How does a small protein hold on to a surface that is part grease and part positive charge? This site on a DmsE family decaheme c-type cytochrome from Shewanella combines a hydrophobic N-terminal stretch, a helical patch flanked by lysines, and a loop where arginine and lysine sit beside glycines.

The target sequence is: MSLGILFFISFYGLATPWDTLTPEQLEQQLEQKFAEGKYSKKGADTCLMCHKKNEHVMAIFEGTHGQASHPQSPMANLQCEACHGPIGQHNRGGKEPMIAFGPNSQLPAASQNSVCLGCHNDAEQMAWHGSSHNLDEVACSDCHQVHVAQDPILAKENINTACTSCHLDAKADMNKRSSHPMKWDDMTCIDCHNPHGSMGESALNHTTINDTCYSCHADKRGPVLWEHAPVTENCANCH

The starting design, a 69-residue minibinder, is: MLDYKKLTRKEALKDYNIIEDAFKGEDDDFFVILEDKETGEEYLLEIEEAEFLGIDYSDEDYEYRLYEL

In silico complex, binder last:
């Protein structure tokens, strides 16, 4: 007699493994979840019923996106669901996926990035659409970490290493004697480039390379008052 | 901290219906969804791995964590 059988556990654990969905199937299900708009009743507490032992998950509360006291923070609003989408039926045996980020996500970079760009769409990110990194399908999470107390890429000492992990030509050039003082992180890639795009060539912070040079080397611009016609100078041609 | 109630196995069998198959959470966490027979309210019950695998527990006084869904 099965008096001790409190719960019959059905063997349907194969029904919804997230890694078996194609990117198209995943996006279709996520779009349906957004259209249904079924958000959790308790916000982050609903998520932590299952995720509370995950140290990476819990680290969100240590960072700027996890500060409920800051009114623009996700944690003051939809909390986990601000980034991961509405819970829907995800907490019912994993019947539905959630938005995942990073190299193990099957979402295209553009779909992952759209979550970030919902808030990060001005100032430094204003020229993202059409930028080299956007067109090459670089994800925000390829550079940034959110589930951390402090995003490492925001620390000056980590910027050059992060950029040169992919930009090997630049890594070699930083070792030249005539380079700017990049080796000890006194100057970083972002002193000249905006990795989120810009109106300038090669994502330079200014429209022209000369204007970028002149932002620090203003004394290299000749006397303007006796020029009879515009002279195009390219600082990179000599250096 | 997550709020939960303690629920004995005896109370779970008496007062609740199982309305979804048991499932695995993260890191050896296992759950079932219960419906209160009287109110219809739904809850998440944290269960043992043995119960998830269908191994019988006979201890009626075993205490579970019950979470509002």
């Amino acid at each position: 007699m099965s008096l001790g059988i409190l719960f019959f556990i059905s063997f349907y654990g194969l029904a919804t493994p997230w890694d078996t969905l194609t990117p198209e199937q995943l996006e279709q299900q996520l779009e349906q979840k957004f259209a249904e708009g079924k958000y959790s009743k308790k916000g982050a507490d609903t998520c932590l019923m299952c995720h509370k032992k995950n140290e990476h998950v819990m680290a969100i509360f240590e960072g700027t996106h996890g500060q409920a006291s800051h009114p623009q923070s996700p944690m003051a609003n939809l909390q986990c669901e601000a980034c991961h989408g509405p819970i829907g039926q995800h907490n019912r045996g994993g019947k539905e996926p959630m938005i995942a980020f990073g190299p193990n996500s099957q979402l295209p970079a553009a779909s992952q990035n759209s979550v970030c760009l919902g808030c990060h769409n001005d100032a430094e990110q204003m020229a993202w659409h059409g930028s080299s990194h956007n067109l090459d399908e670089v994800a925000c999470s390829d550079c940034h970490q959110v589930h951390v107390a402090q995003d490492p890429i925001l620390a000056k000492e980590n910027i050059n290493t992060a950029c040169t992990s992919c930009h090997l030509d630049a890594k070699a050039d930083m070792n030249k004697r005539s380079s700017h003082p990049m080796k000890w992180d006194d100057m970083t890639c972002i002193d000249c480039h905006n990795p989120h795009g810009s109106m300038g060539e090669s994502a330079l912070n200014h429209t022209t390379i000369n204007d970028t040079c002149y932002s620090c080397h203003a004394d290299k611009r000749g006397p303007v008052l006796w020029e009879h016609a515009p002279v195009t100078e390219n600082c990179a041609n000599c250096h | 901290m997550l709020d939960y109630k303690k629920l004995t196995r005896k109370e779970a069998l008496k007062d609740y219906n199982i309305i979804e198959d048991a499932f695995k959470g993260e890191d050896d966490d296992f759950f079932v969804i219960l419906e209160d027979k009287e109110t219809g309210e739904e809850y998440l019950l944290e269960i043992e791995e043995a119960e998830f695998l269908g191994i019988d527990y006979s201890d009626e006084d075993y205490e579970y964590r019950l979470y509002e869904l």

Each round makes replacements in the parent, meaning the best design so far. All structures and binding outcomes here are computed estimates, and none has been measured.

## Round 1: Phe23, Asp56 and Tyr64

The binder gets histidine in place of both Phe23 and Asp56, and isoleucine in place of Tyr64. Phe23 rests on target Gly93 and Asp56 on target Ile5, while Tyr64 has no regular partner.

In silico, these replacements should lower affinity. The variant cannot be placed reliably on the target, so contacts cannot say which is responsible.

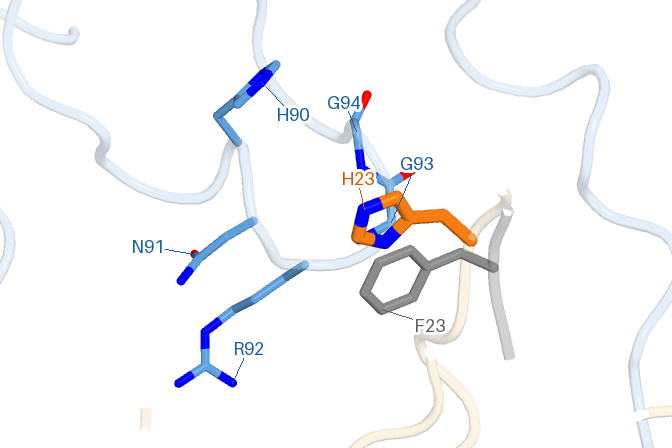
Histidine in place of Phe23, overlaid on the parent's pose near target Asn91 to Gly93, with the old side chain gray, the new one orange and target residues blue. In every panel, a dashed line is a polar contact in that particular model; the discussion ignores those that don't recur across predictions.

## Round 2: Glu20, Phe31 and Glu51

Next come arginine in place of Glu20, tryptophan in place of Phe31 and tyrosine in place of Glu51. Glu20 forms salt bridges with target Arg92 and Lys95, Phe31 lies against target Cys50, and Glu51 grazes target Phe7 and Ile9.

The variant's predicted grip is looser than before. No dependable pose emerges. Charge repulsion at position 20 is plausible, though untested alone.

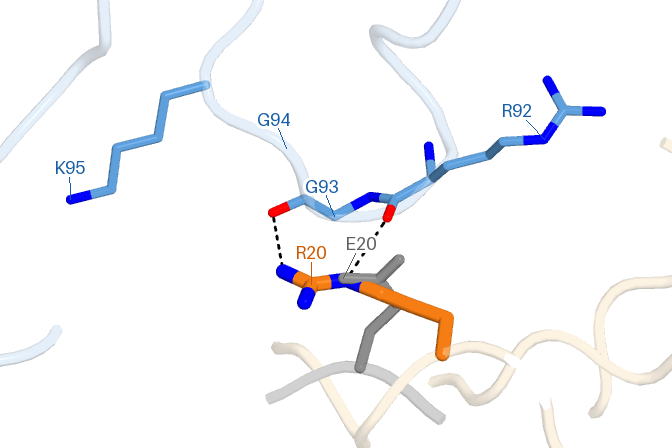
Arginine in place of Glu20, near target Arg92 and Lys95.

## Round 3: Phe23

This round puts arginine in place of Phe23, the strand residue covering target Gly93.

If we introduce it, we can expect much looser binding. The binder's position becomes uncertain. A flat ring probably suits the exposed glycine backbone better than a flexible, charged chain does.

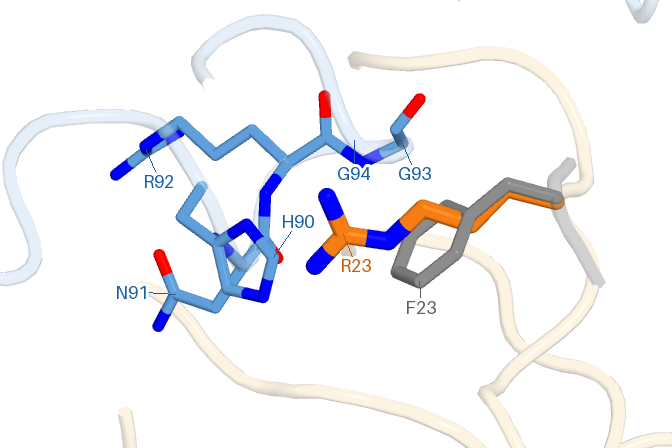
Arginine in place of Phe23, overlaid on the parent's pose near target Arg92 and Gly93.

## Round 4: Asp56

A binder loop receives glutamine in place of Asp56, which leans on target Ile5.

Of the two, parent and variant, neither is the clearly better predicted binder, so the parent stays. Gln56 only brushes Ile5. Binder Val32 and Ile47 leave target Phe7, and binder Glu46 loses its salt bridge to target Lys52, suggesting that these contacts are dispensable.

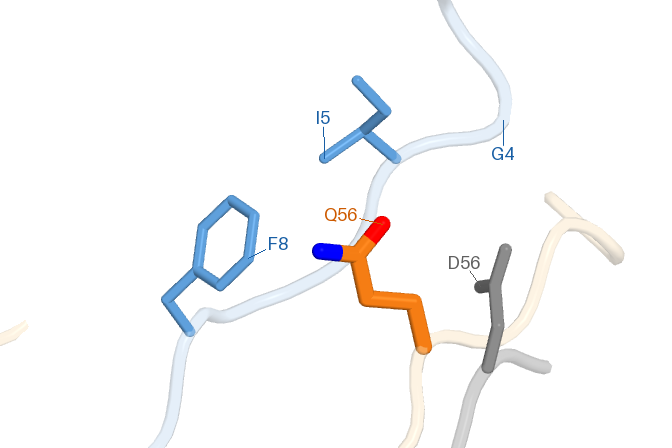
Glutamine in place of Asp56, near target Gly4, Ile5 and Phe8.

## Round 5: Leu2, Arg9 and Asp21

Here we have isoleucine in place of Leu2, glutamate in place of Arg9 and asparagine in place of Asp21. Leu2 nestles against target Asp45, Leu48, Met49 and Lys52. Arg9 skims target Leu3 and Gly4, and Asp21 makes no lasting contact.

In this variant, the modelled interaction is roughly preserved, and the parent is kept. Ile2 retains its neighbors except Lys52, which also loses its bridge to binder Glu46. Glu9 skims the same residues as before and Asn21 grazes target Phe11, probably too lightly to matter.

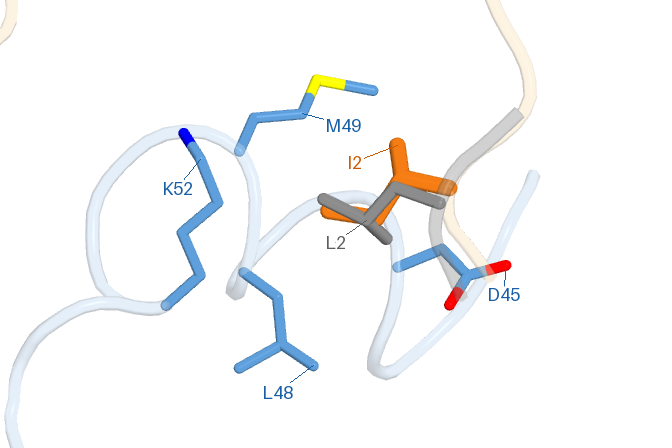
Isoleucine in place of Leu2, near target Asp45, Leu48, Met49 and Lys52.

## Round 6: Asp21

The sole replacement is glutamine in place of Asp21, a loop residue without a consistent target partner.

All told, the variant is predicted to bind about as before, and it is not adopted. Gln21 lies against target Phe11 and hydrogen-bonds to its backbone, while binder Glu46 again parts from target Lys52. An exposed hydrogen bond may gain little over one made with water.

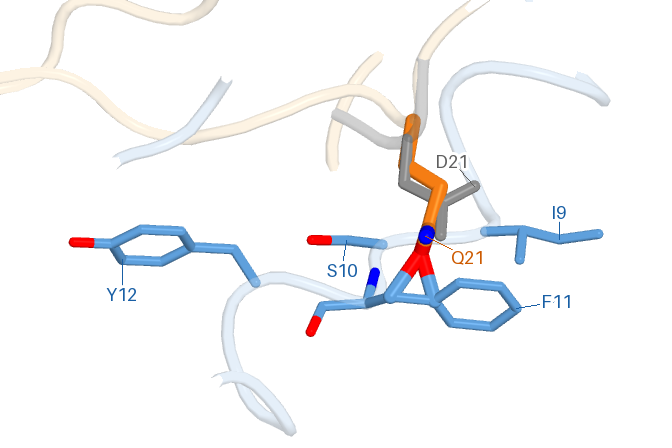
Glutamine in place of Asp21, near target Ile9 to Tyr12.

## Round 7: Glu20, Phe23 and Glu51

This variant carries tryptophan in place of Glu20, leucine in place of Phe23 and aspartate in place of Glu51. The originals respectively pair with target Arg92 and Lys95, cover target Gly93, and brush target Phe7 and Ile9.

In silico, the combination should reduce affinity. It yields no trustworthy pose. Losing the charge or the ring that faces the target's basic loop could be the cause.

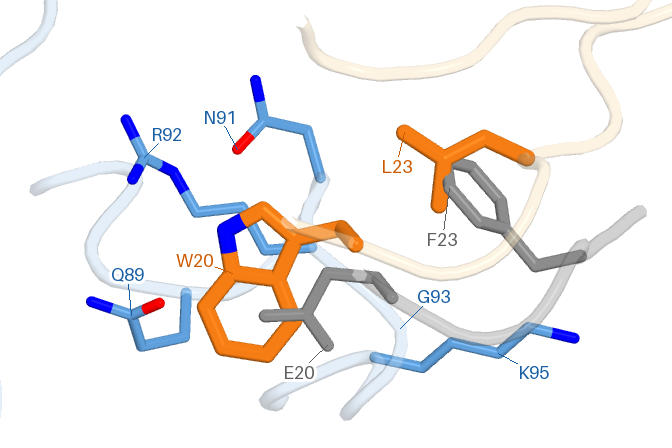
Leucine in place of Phe23 and tryptophan in place of Glu20, near target Arg92, Gly93 and Lys95.

## Round 8: Ala22, Phe52 and Leu69

Methionine goes in place of both Ala22 and Phe52, and serine in place of Leu69. The first two lightly touch target Ile9, while Leu69 skirts target Lys41, Met49, Asn91 and Arg92.

The computed grip is far looser than before, with no well-defined bound arrangement. Such faint original contacts do not explain so large a drop.

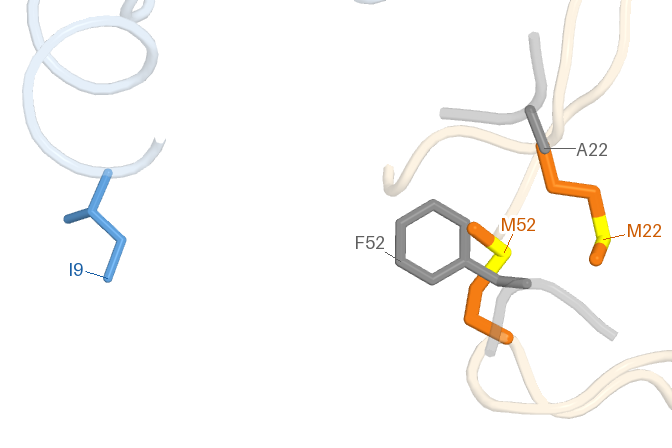
Methionine in place of Phe52 and Ala22, near target Ile9.

## Round 9: Asp21, Glu42 and Glu68

Now we try tryptophan in place of Asp21, glutamine in place of Glu42 and aspartate in place of Glu68. Asp21 has no stable partner, whereas Glu42 forms a salt bridge with target Arg92 and Glu68 with target Lys42.

With these introduced, we should see much looser binding. The complex is too uncertain to read. Neutralizing Glu42 may hurt, but so may the bulk at 21 or the shorter reach at 68.

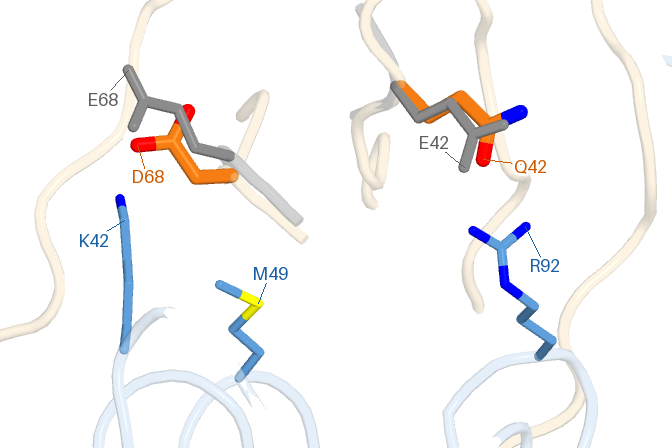
Aspartate in place of Glu68 and glutamine in place of Glu42, overlaid on the parent's pose near target Lys42, Met49 and Arg92.

## Round 10: Asp27, Ile33 and Tyr57

The binder takes tyrosine in place of Asp27, and aspartate in place of both Ile33 and Tyr57. Asp27 grazes target Lys53 and Asn54, Ile33 presses on target Arg92, and Tyr57 has no persistent contact.

Between parent and variant, the better predicted binder is the parent. The variant finds no convincing placement, perhaps partly because aspartate cannot supply Ile33's nonpolar packing.

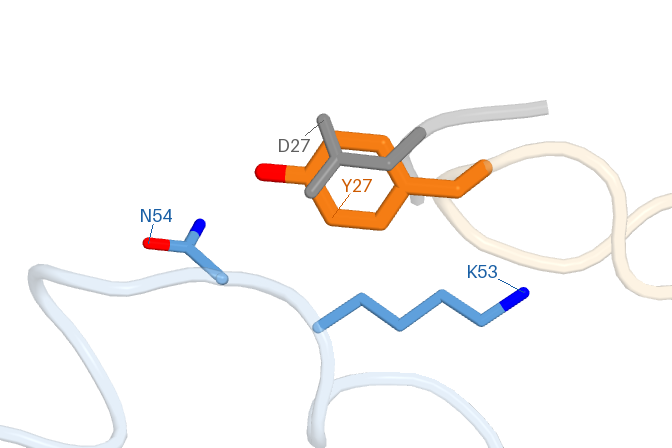
Tyrosine in place of Asp27, near target Lys53 and Asn54.

## Round 11: Phe23

Threonine in place of Phe23 puts a small, branched side chain where the ring meets target Gly93.

In this variant, the predicted interaction is greatly weakened. There is no reliable pose to inspect, but threonine likely offers too little surface to cover the target loop.

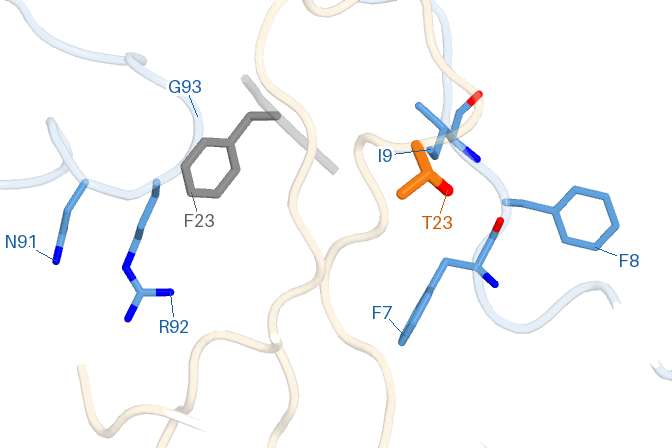
Threonine in place of Phe23, overlaid on the parent's pose near target Phe7 to Ile9 and Asn91 to Gly93.

## Round 12: Ala22, Glu42 and Leu45

The replacements are glutamate in place of Ala22, aspartate in place of Glu42 and alanine in place of Leu45. Ala22 brushes target Ile9, Glu42 pairs with target Arg92, and Leu45 sits against target Phe7.

Altogether, the variant is expected to bind more weakly. Its placement is unresolved, though the shortened side chains at 42 and 45 may fall short of their partners.

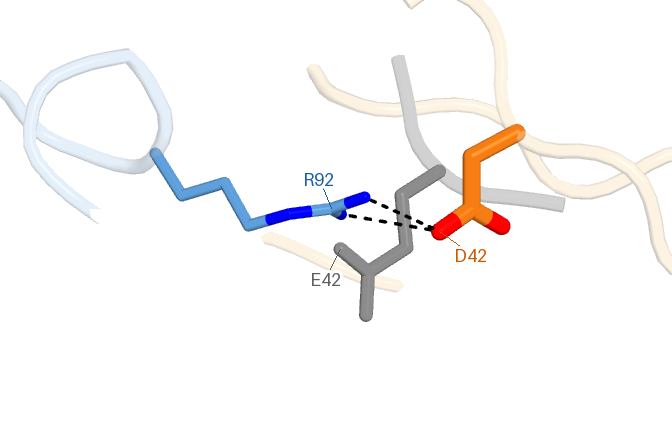
Aspartate in place of Glu42, near target Arg92.

## Round 13: Glu68

Lysine in place of Glu68 reverses a charge on the binder's last strand, where the glutamate lies along target Lys42 and forms a salt bridge with it.

In silico, this should raise affinity substantially, and the variant becomes the parent. Lys68 hydrogen-bonds to target Lys42 through its own backbone. The binder shifts, bringing its Arg9, Glu20 and Ala22 against target Phe7, Arg92 and Phe8, respectively. Charge pairing alone would suggest a loss, so the benefit may come from this new seating.

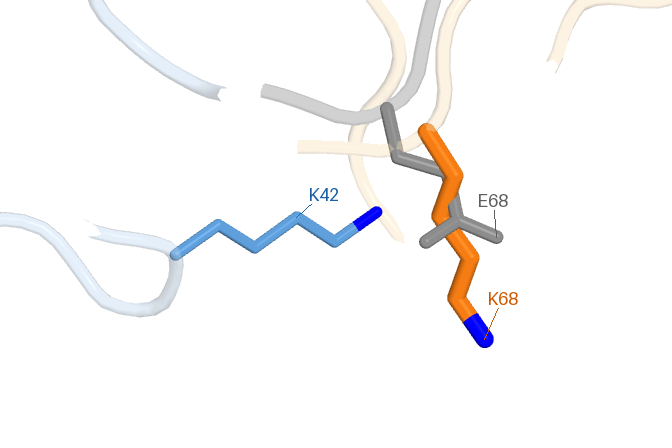
Lysine in place of Glu68, near target Lys42.

## Round 14: Phe23, Asp28 and Leu53

The Lys68 parent receives tryptophan in place of Phe23, glycine in place of Asp28 and glutamate in place of Leu53. Phe23 now rests on target Asn91 and Gly93, while the others lack steady partners.

The variant's predicted grip is tighter than before, and all three replacements carry forward. Trp23 spreads across target Asn91, Arg92 and Gly93. Gly28 and Glu53 remain unengaged, and binder Val32 leaves target Phe7. The broader ring is a plausible contributor, but its effect cannot be separated from the others.

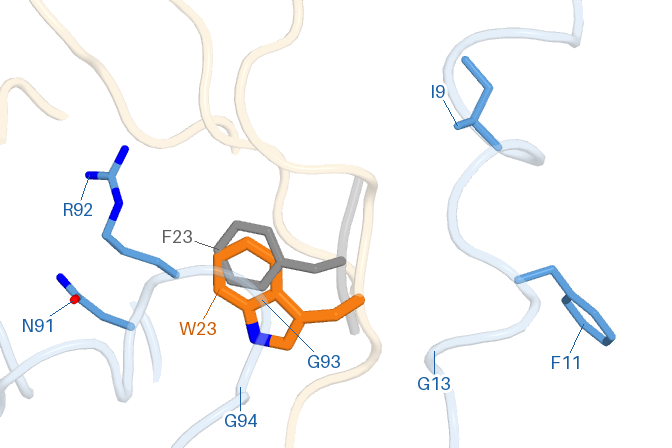
Tryptophan in place of Phe23, near target Asn91, Arg92 and Gly93.

## Round 15: Tyr67

This round puts tryptophan in place of Tyr67, a strand residue that contacts target Met49 and hydrogen-bonds to target Lys52.

Of the two designs, the parent is the better binder in the model. Trp67 lies against both target residues but loses the hydrogen bond, suggesting that tyrosine's hydroxyl is worth more here than extra ring surface.

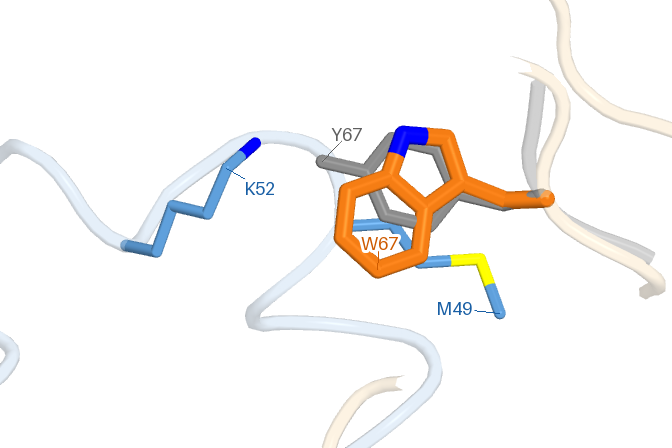
Tryptophan in place of Tyr67, near target Met49 and Lys52.

## Round 16: Arg9, Glu20 and Tyr57

The binder gets glutamine in place of Arg9, isoleucine in place of Glu20 and aspartate in place of Tyr57. In this parent, Arg9 skims target Ser2 to Ile5 and Tyr57 grazes target Leu3. Glu20 rests on target Arg92 and pairs with target Lys95.

In this variant, the computed interaction is sharply weakened. Gln9 only brushes target Met1 and Ser2, and Ile20 and Asp57 hold no consistent contact. The pose moves, separating binder Glu26 from target Asn54 and bringing binder Arg65 near the like charge of target Lys53. Lost polar contacts and added repulsion may both contribute.

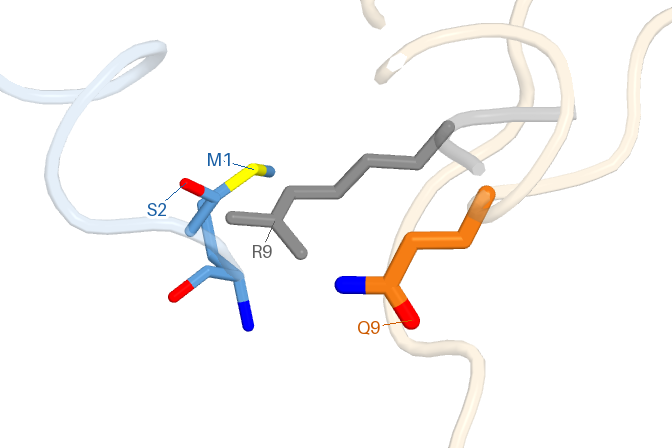
Glutamine in place of Arg9, with the parent overlaid on the new pose near target Met1 and Ser2.

## What this target wants

The best design comes from round 14 and is predicted to bind far better than the start, with a confidently modelled interface. It carries tryptophan in place of Phe23, glycine in place of Asp28, glutamate in place of Leu53 and lysine in place of Glu68.

Its sequence is: MLDYKKLTRKEALKDYNIIEDAWKGEDGDFFVILEDKETGEEYLLEIEEAEFEGIDYSDEDYEYRLYKL

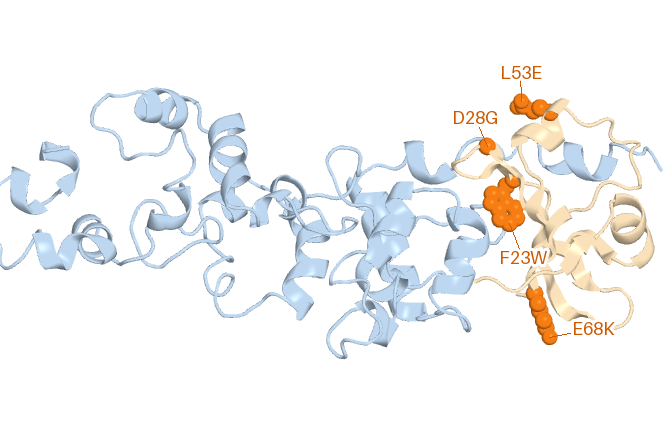
The whole final complex, with the target pale blue, the binder pale orange and side chains that differ from the start as orange spheres.

The predictions favor a large aromatic side chain at binder position 23, lying over target Asn91 to Gly93. They also favor lysine over glutamate at binder position 68, even at the cost of a salt bridge.

Elsewhere, the modelled interface meets positive charge with acids: binder Glu20 pairs with target Lys95, Glu42 with target Arg92, and Asp29 and Glu48 with target Lys53. The bridge from binder Glu46 to target Lys52 appears optional. Binder Glu26 hydrogen-bonds to target His51 and Asn54, and binder Tyr67 to target Lys52. Nonpolar packing comes from binder Leu2, Phe31, Ile33 and Leu44, against target Leu48, Cys50, Arg92 and Met49, respectively.

On the binder, the predictions argue against arginine or threonine at 23 and tryptophan at 67. Replacing Glu20 or Glu42 also looks risky, although both were only ever changed alongside other residues.